Mutating an antibody Fv against lipoyl synthase

The target is lipoyl synthase from an unclassified Actinomycetota bacterium, possibly just one domain of it: MVKTGFMVGLGETADEVDALLDRLAEVGVDVVTIGQYLRPSSRHLPVVEYVPPQVFAGYASYGEELGLVVVSGPFVRSSFEAEAAYRQALRRKGWGACS

The starting Fv, with its heavy (H:) and light (L:) chains each numbered sequentially: VH: DVQLQESGPSLVKPSQTLSLTCSVTGDSITSDYWSWIRKFPGNRLEYMGYVSYSGRTYYNPSLKSRISITRDTSKNQYYLDLNSVTTEDTATYYCANLKSGYWGQGTLVTVSA VL: DIVLTQSPATLSVTPGNSVSLSCRASQSVASSLHWYQQKSHESPRLLIKAASTLMSGIPSRFSGSGSGTDFTLSINSVETEDFGMYFCQQGKDYQKTFGGGTKLEIK

The two are predicted to dock like this:
Amino acid sequence: MVKTGFMVGLGETADEVDALLDRLAEVGVDVVTIGQYLRPSSRHLPVVEYVPPQVFAGYASYGEELGLVVVSGPFVRSSFEAEAAYRQALRRKGWGACS
Amino acid sequence: DVQLQESGPSLVKPSQTLSLTCSVTGDSITSDYWSWIRKFPGNRLEYMGYVSYSGRTYYNPSLKSRISITRDTSKNQYYLDLNSVTTEDTATYYCANLKSGYWGQGTLVTVSA
Amino acid sequence: DIVLTQSPATLSVTPGNSVSLSCRASQSVASSLHWYQQKSHESPRLLIKAASTLMSGIPSRFSGSGSGTDFTLSINSVETEDFGMYFCQQGKDYQKTFGGGTKLEIK
Repeated sequence: MVKTGFMVGLGETADEVDALLDRLAEVGVDVVTIGQYLRPSSRHLPVVEYVPPQVFAGYASYGEELGLVVVSGPFVRSSFEAEAAYRQALRRKGWGACS
Repeated sequence: DVQLQESGPSLVKPSQTLSLTCSVTGDSITSDYWSWIRKFPGNRLEYMGYVSYSGRTYYNPSLKSRISITRDTSKNQYYLDLNSVTTEDTATYYCANLKSGYWGQGTLVTVSA
Repeated sequence: DIVLTQSPATLSVTPGNSVSLSCRASQSVASSLHWYQQKSHESPRLLIKAASTLMSGIPSRFSGSGSGTDFTLSINSVETEDFGMYFCQQGKDYQKTFGGGTKLEIK
């Protein structure tokens, strides 16, 4: 079970996010979380945009086509979302009955 | 140095399928995104879709039921098929790599009885 | 779709004068806004990539500025070869869109 995540809203394009998802699937990642970048302090990069929910849904849809389990949304954070994604990956890959 | 060249018929009858070929030299079509764009009379440009380096496609939702973009990596070519054309599909059709800014010459396709 | 509105639709200018062309997006495209020139019977020519990056081989009298929703293409001291159509294009979304164009013509 390989998990990673990244944040959007830093000025990236949809095609750039798809390319990243391609790379993650290629290297054997199972679960990807995609959340909205929020500026932790004035020393960090500014938020370039707040990404609309339908854009997050598009990224999830593309990642699912690649065989990834994707949890994406403006408020996606934390290990709670990671646990739900893990359970979904088990069902998709047929791991649940044996694990 | 990337070059793109459109080819195909200049006249298509209504209800038929418009089929165009884009020949690419100077780069492999497995290395980037390859687009079709058309320009209507009156200078309106419409993005039609792409085929990606991995062979995935994106289609303009307004065309989704009629459009197909495919490729042949051994010939370094990609293709546009637009089904069920009407006179409203009369346009100059371009193949393009938008990342590099290279466009083909464009080919005028007239849809007429 | 992200709508790009270009203004003015037509801009008449005497060679040697400077002009600015506007492109406004219906929602933020960050810096993913590109400018093309298209002369009669030619393919579009990419002038400015990513709002402000001048493409190789494009004269330095062209410049681009803006981010988010408001973008400007500036031509300092217009030359006779600059007349033609100018389009903005956004690449932020999967569905790329183009502006309606500004025709730059001799006054």

All structures and binding changes here come from computer prediction, not from laboratory measurement.

1. What happens when the starting design takes two mutations, H:serine 54 to lysine in CDR-H2 and L:methionine 55 to glutamate in CDR-L2?

Result: The mutant comes out ahead in the prediction and becomes the running best. H:Ser54 has no lasting contact with the target, whereas the longer H:Lys54 lies against target Asp22, on a helix. A positive side chain plausibly suits this acidic spot. L:55 stays clear of the target before and after, so the lysine is the likelier contributor, though neither mutation is tested alone.

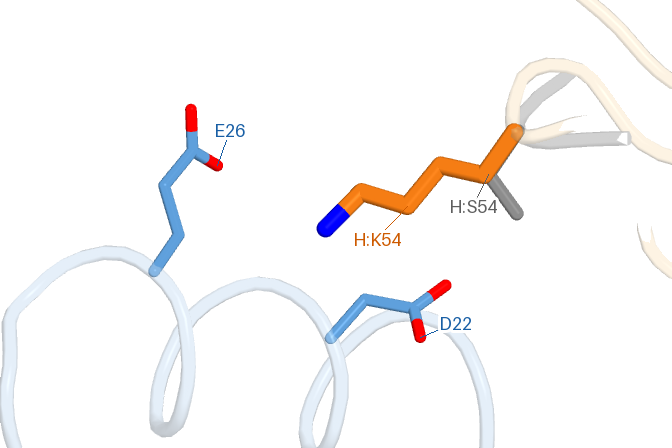
H:serine 54 to lysine near target Asp22 and Glu26, with the old side chain gray, the new one orange and target residues blue. These views use one predicted model apiece and draw its polar contacts as dashes; only those that persist from model to model count as bonds in the text.

2. How does the running best respond to L:serine 32 to leucine in CDR-L1?

Result: The modelled interaction gets much weaker. L:Ser32 only grazes Thr13, in a target loop, and with leucine the Fv can no longer be placed reliably on the target. The larger, nonpolar side chain may crowd the loop, although the faint original contact does not establish this. Serine stays.

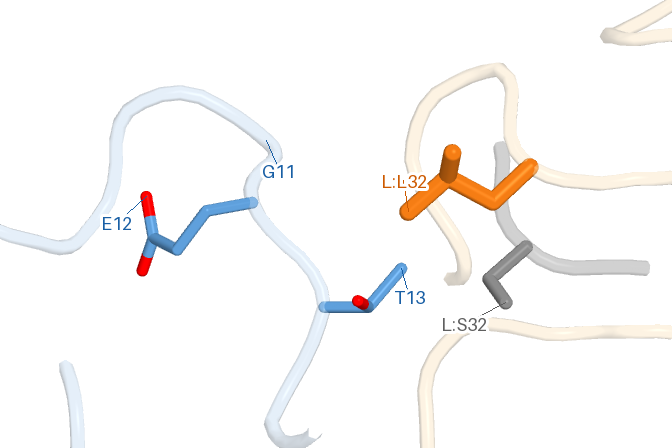
L:serine 32 to leucine beside target Gly11, Glu12 and Thr13.

3. What follows from H:tyrosine 53 to leucine in CDR-H2, together with L:glycine 91 to proline in CDR-L3?

Result: This mutant is a poorer predicted binder and is dropped. H:Tyr53 rests against target Asp22 and hydrogen-bonds to it, while leucine, with no polar group, only brushes it. L:91 skims target Thr13 as either glycine or proline. The lost hydrogen bond is the visible cost, but proline could also strain its loop.

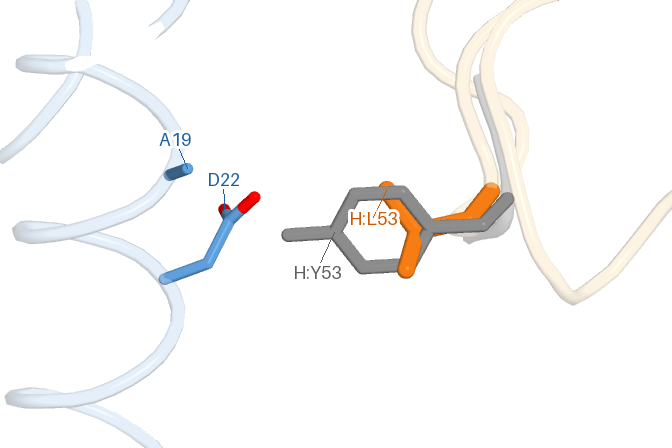
H:tyrosine 53 to leucine near target Ala19 and Asp22.

4. How does the design fare with H:lysine 54 to arginine and, in CDR-L3, L:lysine 92 to arginine?

Result: It comes out far behind in the prediction, and both lysines stay. In the running best, H:Lys54 meets target Asp22. L:Lys92 lies along target Glu12, hydrogen-bonds to its backbone, makes a backbone-to-backbone hydrogen bond with target Ala14 and forms a salt bridge with target Glu49. The mutant's binding position is uncertain. Since both charges are preserved, arginine's broader tip may be a bad fit at one site or both.

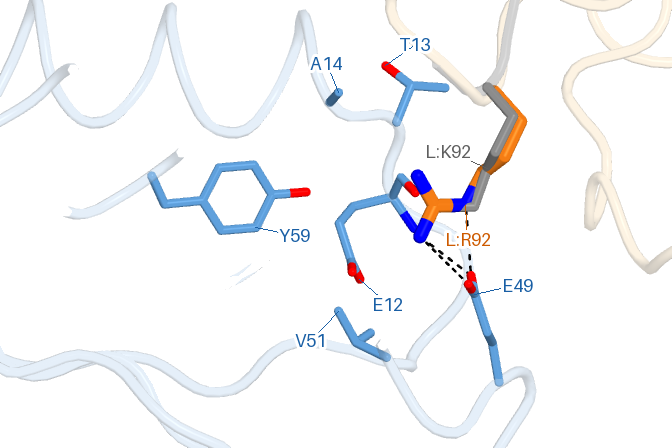
L:lysine 92 to arginine among target residues including Glu12, Ala14 and Glu49.

5. What is the effect of H:arginine 56 to methionine in CDR-H2?

Result: The mutant is a much poorer predicted binder, so arginine is kept. H:Arg56 leans on Tyr62, in a target helix, and without it the model settles on no dependable complex. Methionine is also long and flexible but is uncharged. This suggests that positive charge matters here, where the acidic target Glu65 is nearby.

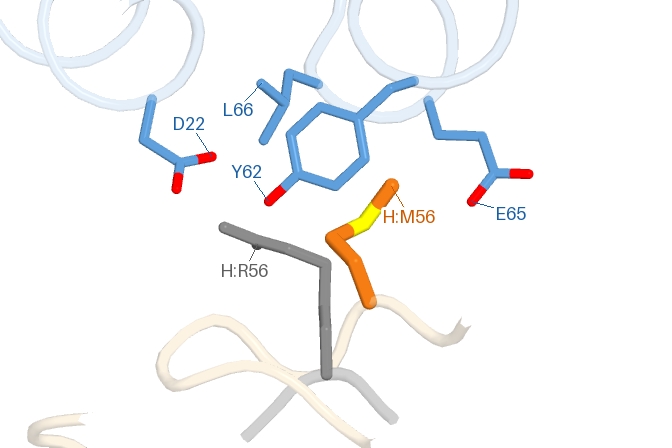
H:arginine 56 to methionine near target Asp22, Tyr62, Glu65 and Leu66.

6. Where do two CDR-L3 mutations, L:lysine 92 to proline and L:tyrosine 94 to histidine, leave the design?

Result: Far behind the running best in the prediction, and the pair is discarded. No trustworthy arrangement emerges for the mutant. Proline cannot supply L:Lys92's salt bridge to target Glu49, and it restricts a backbone that hydrogen-bonds to the target. L:Tyr94 covers target Ala14 and Asp18 and hydrogen-bonds to the latter, which the shorter histidine may struggle to match. Either loss could be responsible.

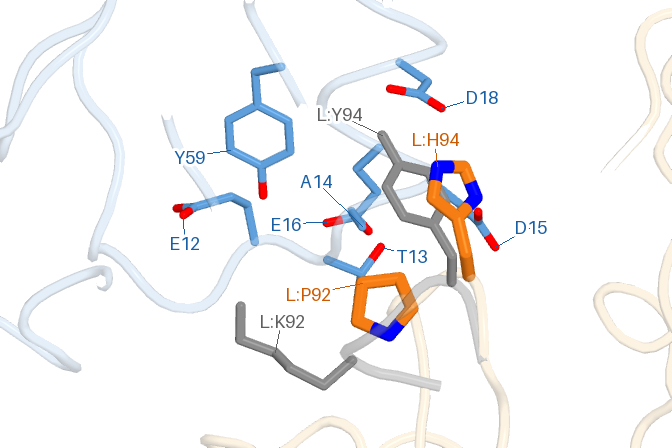
L:lysine 92 to proline and L:tyrosine 94 to histidine, laid onto the earlier design's pose near target Glu12, Ala14 and Asp18.

7. What does L:tyrosine 94 to tryptophan do?

Result: The modelled interaction gets stronger, and this mutant is the new running best. L:Trp94 keeps tyrosine's contacts with target Ala14 and Asp18, including the hydrogen bond to Asp18. It also reaches target Val55, Gly58 and Tyr59, on a second helical stretch. The larger ring system probably covers more nonpolar surface while still offering a hydrogen-bond donor. Elsewhere, H:Lys54 now touches target Glu26.

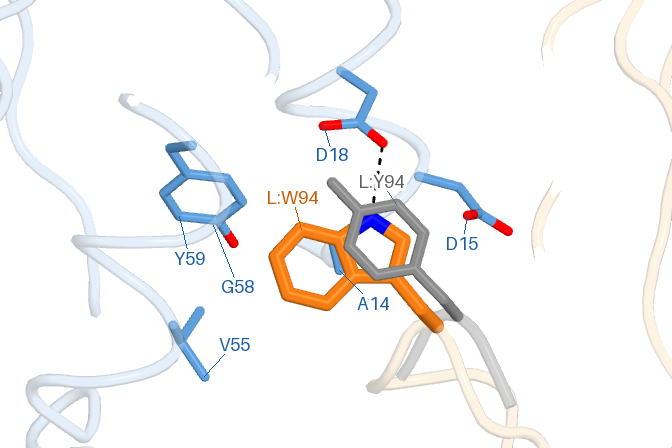
L:tyrosine 94 to tryptophan among target Ala14, Asp18, Val55, Gly58 and Tyr59.

8. What comes of pairing H:tyrosine 53 to arginine with L:aspartate 93 to serine in CDR-L3?

Result: The pair gives a much poorer predicted binder and is not kept. Before the mutations, H:Tyr53 hydrogen-bonds to target Asp22 and L:Asp93 just reaches target Ala14. Afterwards, the Fv's placement is unreliable. Arginine could in principle pair with Asp22, but it may not replace the fit of a rigid ring. The serine's share is unknown.

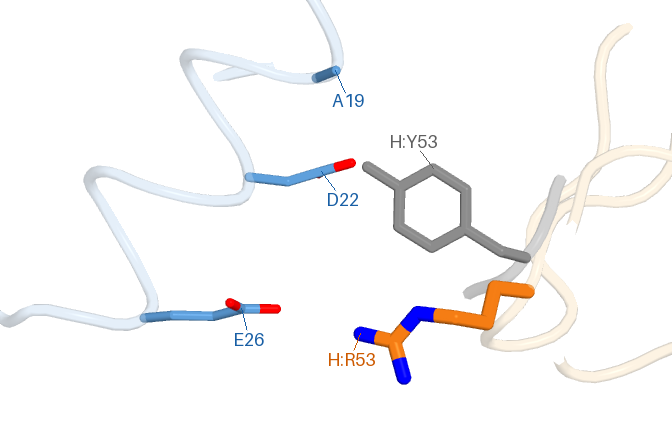
H:tyrosine 53 to arginine, laid onto the earlier design's pose near target Ala19, Asp22 and Glu26.

9. How do L:serine 28 to proline in CDR-L1 and L:aspartate 93 to leucine affect the design?

Result: The mutant is a better predicted binder and takes over as the running best. The faint contact at L:28 shifts from target Val48 to Glu49. L:Leu93 brushes target Ala14, as the aspartate does, and now Val55 too. Such marginal contacts explain little. Removing a negative charge near an acidic surface may help, as may stiffening CDR-L1, but the two effects cannot be separated.

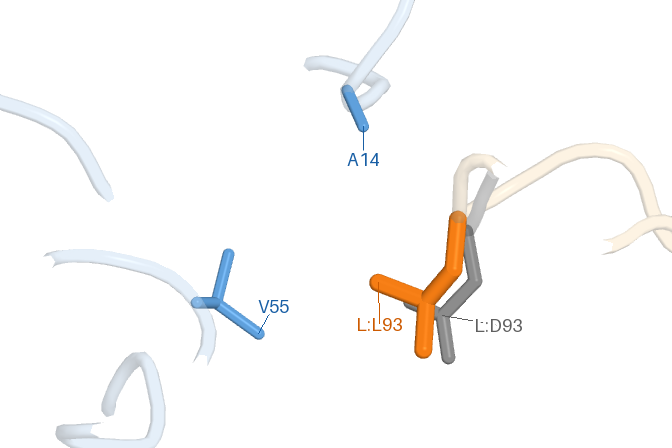
L:aspartate 93 to leucine beside target Ala14 and Val55.

10. What happens with H:arginine 56 to lysine?

Result: The mutant comes out about level in the prediction, and the running best keeps arginine. In that design H:Arg56 forms a salt bridge with target Glu65. Lysine instead lies against target Tyr62, while H:Lys54 gains a salt bridge to target Asp22. Set beside the methionine mutant, this suggests that a long, positive side chain matters more at H:56 than any particular pairing.

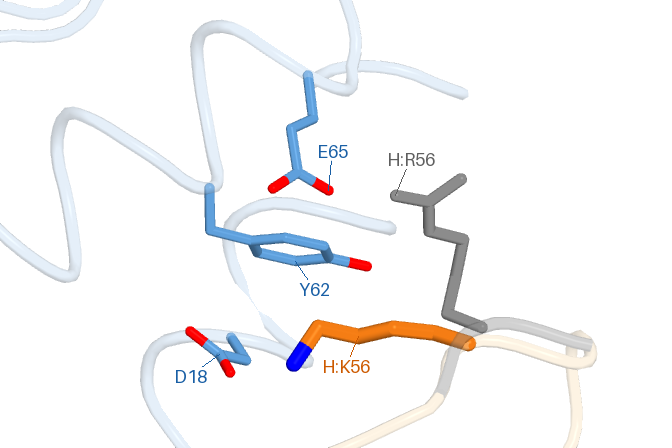
H:arginine 56 to lysine near target Asp18, Tyr62 and Glu65.

11. How does the running best respond to H:serine 100 to lysine in CDR-H3, plus L:tryptophan 94 to tyrosine?

Result: The modelled interaction gets far weaker, and neither mutation is retained. L:Tyr94 still holds target Ala14 and Asp18 but gives up Val55, Gly58 and Tyr59, reversing the gain of mutant 7. H:100 has no stable target contact as serine or lysine. The smaller ring probably accounts for part of the drop, though an indirect effect of the lysine remains possible.

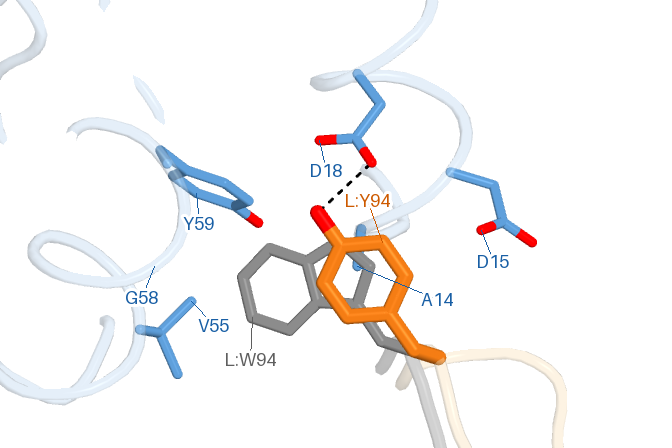
L:tryptophan 94 to tyrosine among target Ala14, Asp18, Val55, Gly58 and Tyr59.

12. What if L:tryptophan 94 to tyrosine is combined with H:tyrosine 53 to proline?

Result: This mutant comes out well behind in the prediction, a large drop that leaves the running best unchanged. H:Pro53 loses tyrosine's hydrogen bond to target Asp22 and has no persistent target contact. L:Tyr94 again keeps target Ala14 and Asp18 but falls short of Val55, Gly58 and Tyr59. Both chains lose contacts, so both mutations may contribute.

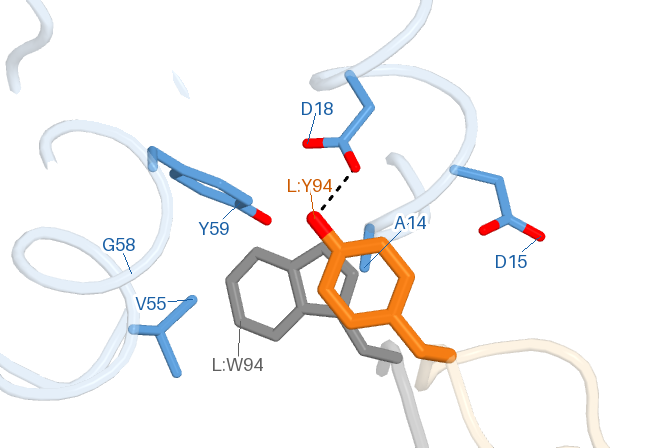
L:tryptophan 94 to tyrosine, shown with target Ala14, Asp18, Val55, Gly58 and Tyr59.

13. What is the outcome of H:tyrosine 53 to histidine with L:lysine 96 to valine in CDR-L3?

Result: The mutant is a far poorer predicted binder and is set aside. The model cannot position it with confidence. Valine cannot reproduce the salt bridge from L:Lys96 to Asp15, on a target helix, and histidine may be too short for H:Tyr53's hydrogen bond to target Asp22. The damage cannot be assigned to one mutation.

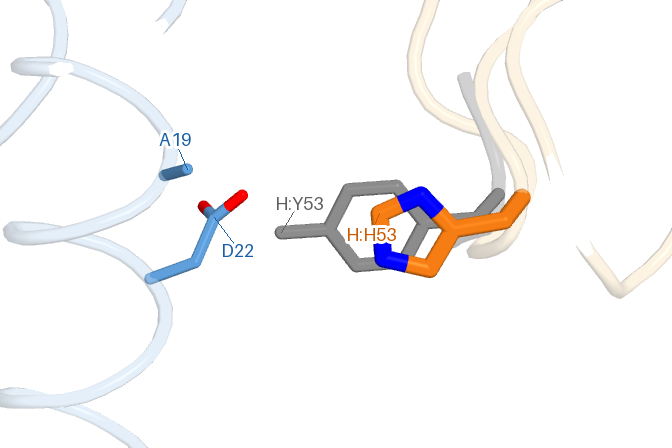
H:tyrosine 53 to histidine, laid onto the earlier design's pose near target Ala19 and Asp22.

14. How does the design fare with H:arginine 56 to serine and, in CDR-L1, L:alanine 30 to glutamine?

Result: The modelled interaction gets much weaker, so both original residues stay. The mutant's binding geometry is unresolved. Serine lacks the length and charge with which H:Arg56 reaches target Glu65, in keeping with the methionine result. L:Ala30 sits against Gly11 in a target loop, where there may be too little room for glutamine.

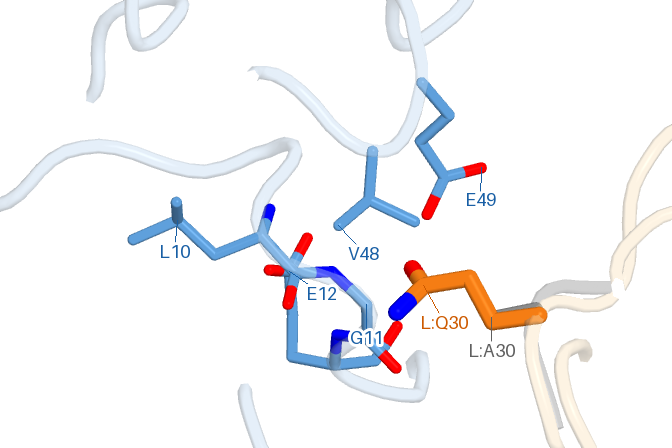
L:alanine 30 to glutamine, laid onto the earlier design's pose near target Gly11, Glu12 and Glu49.

15. What follows from L:alanine 30 to aspartate together with L:tryptophan 94 to phenylalanine?

Result: The pair comes out far behind in the prediction and is not carried forward. No reliable complex is found. Aspartate replaces the methyl group resting on target Gly11 with a negative charge, close to target Glu12 and Glu49. Phenylalanine is smaller than L:Trp94, and its ring cannot donate the hydrogen bond to target Asp18. Either mutation could plausibly disrupt the interface.

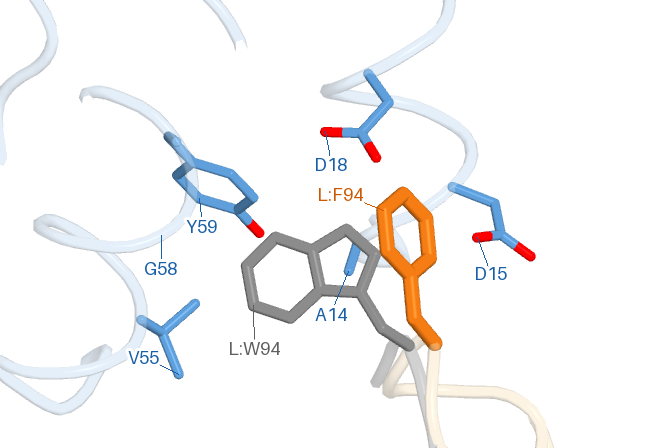
L:tryptophan 94 to phenylalanine, laid onto the earlier design's pose among target Ala14, Asp18, Val55, Gly58 and Tyr59.

16. What does L:lysine 96 to histidine do?

Result: It makes a much poorer predicted binder, and lysine stays. L:Lys96 forms a salt bridge with target Asp15, while the histidine mutant has no well-defined position on the target. Histidine is shorter and mostly neutral at physiological pH. This single mutation suggests that the charge pair is important, which also fits the valine in mutant 13.

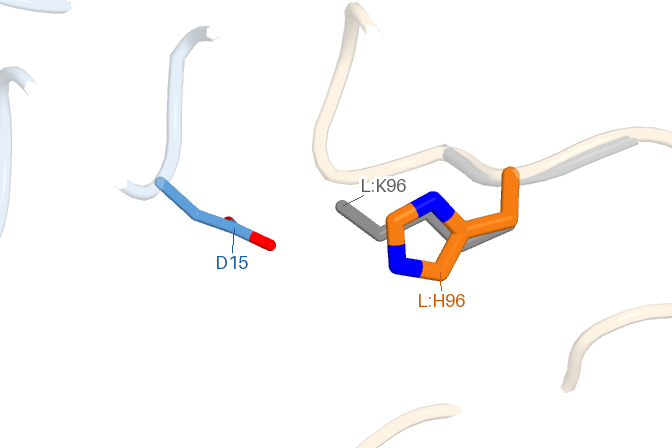
L:lysine 96 to histidine, laid onto the earlier design's pose beside target Asp15.

The best design overall is mutant 9, which carries H:Lys54, L:Pro28, L:Glu55, L:Leu93 and L:Trp94. It is a far better predicted binder than the starting Fv, and its interface is modelled with confidence.

Its sequences are: VH: DVQLQESGPSLVKPSQTLSLTCSVTGDSITSDYWSWIRKFPGNRLEYMGYVSYKGRTYYNPSLKSRISITRDTSKNQYYLDLNSVTTEDTATYYCANLKSGYWGQGTLVTVSA VL: DIVLTQSPATLSVTPGNSVSLSCRASQPVASSLHWYQQKSHESPRLLIKAASTLESGIPSRFSGSGSGTDFTLSINSVETEDFGMYFCQQGKLWQKTFGGGTKLEIK

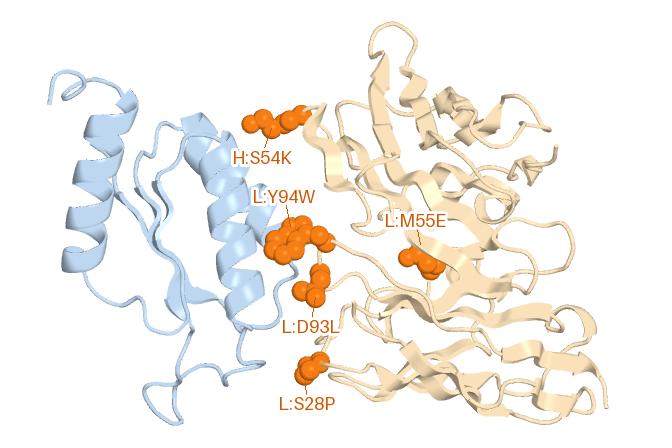
The whole final complex, with the target pale blue, the binder pale orange and side chains that differ from the start as orange spheres.

On this largely acidic site, the predictions favor long, positive side chains facing the target's carboxylates: L:Lys96 at Asp15, L:Lys92 at Glu49, and arginine or lysine at H:56 near Tyr62 and Glu65. They also favor tryptophan at L:94, which spans target Ala14, Val55, Gly58 and Tyr59 while hydrogen-bonding to Asp18. With less certainty, since these are only changed in pairs, they support H:Tyr53 and H:Lys54 at target Asp22, a small L:Ala30 at target Gly11, and L:Pro28 with L:Leu93.

The predictions argue against neutral residues at H:56 or L:96, smaller rings at L:94, and leucine in place of the small L:Ser32. Every mutant that replaces H:Tyr53, L:Ala30 or L:Lys92 also falls behind, even one with arginine at L:92, so those residues are best left in place until tested singly.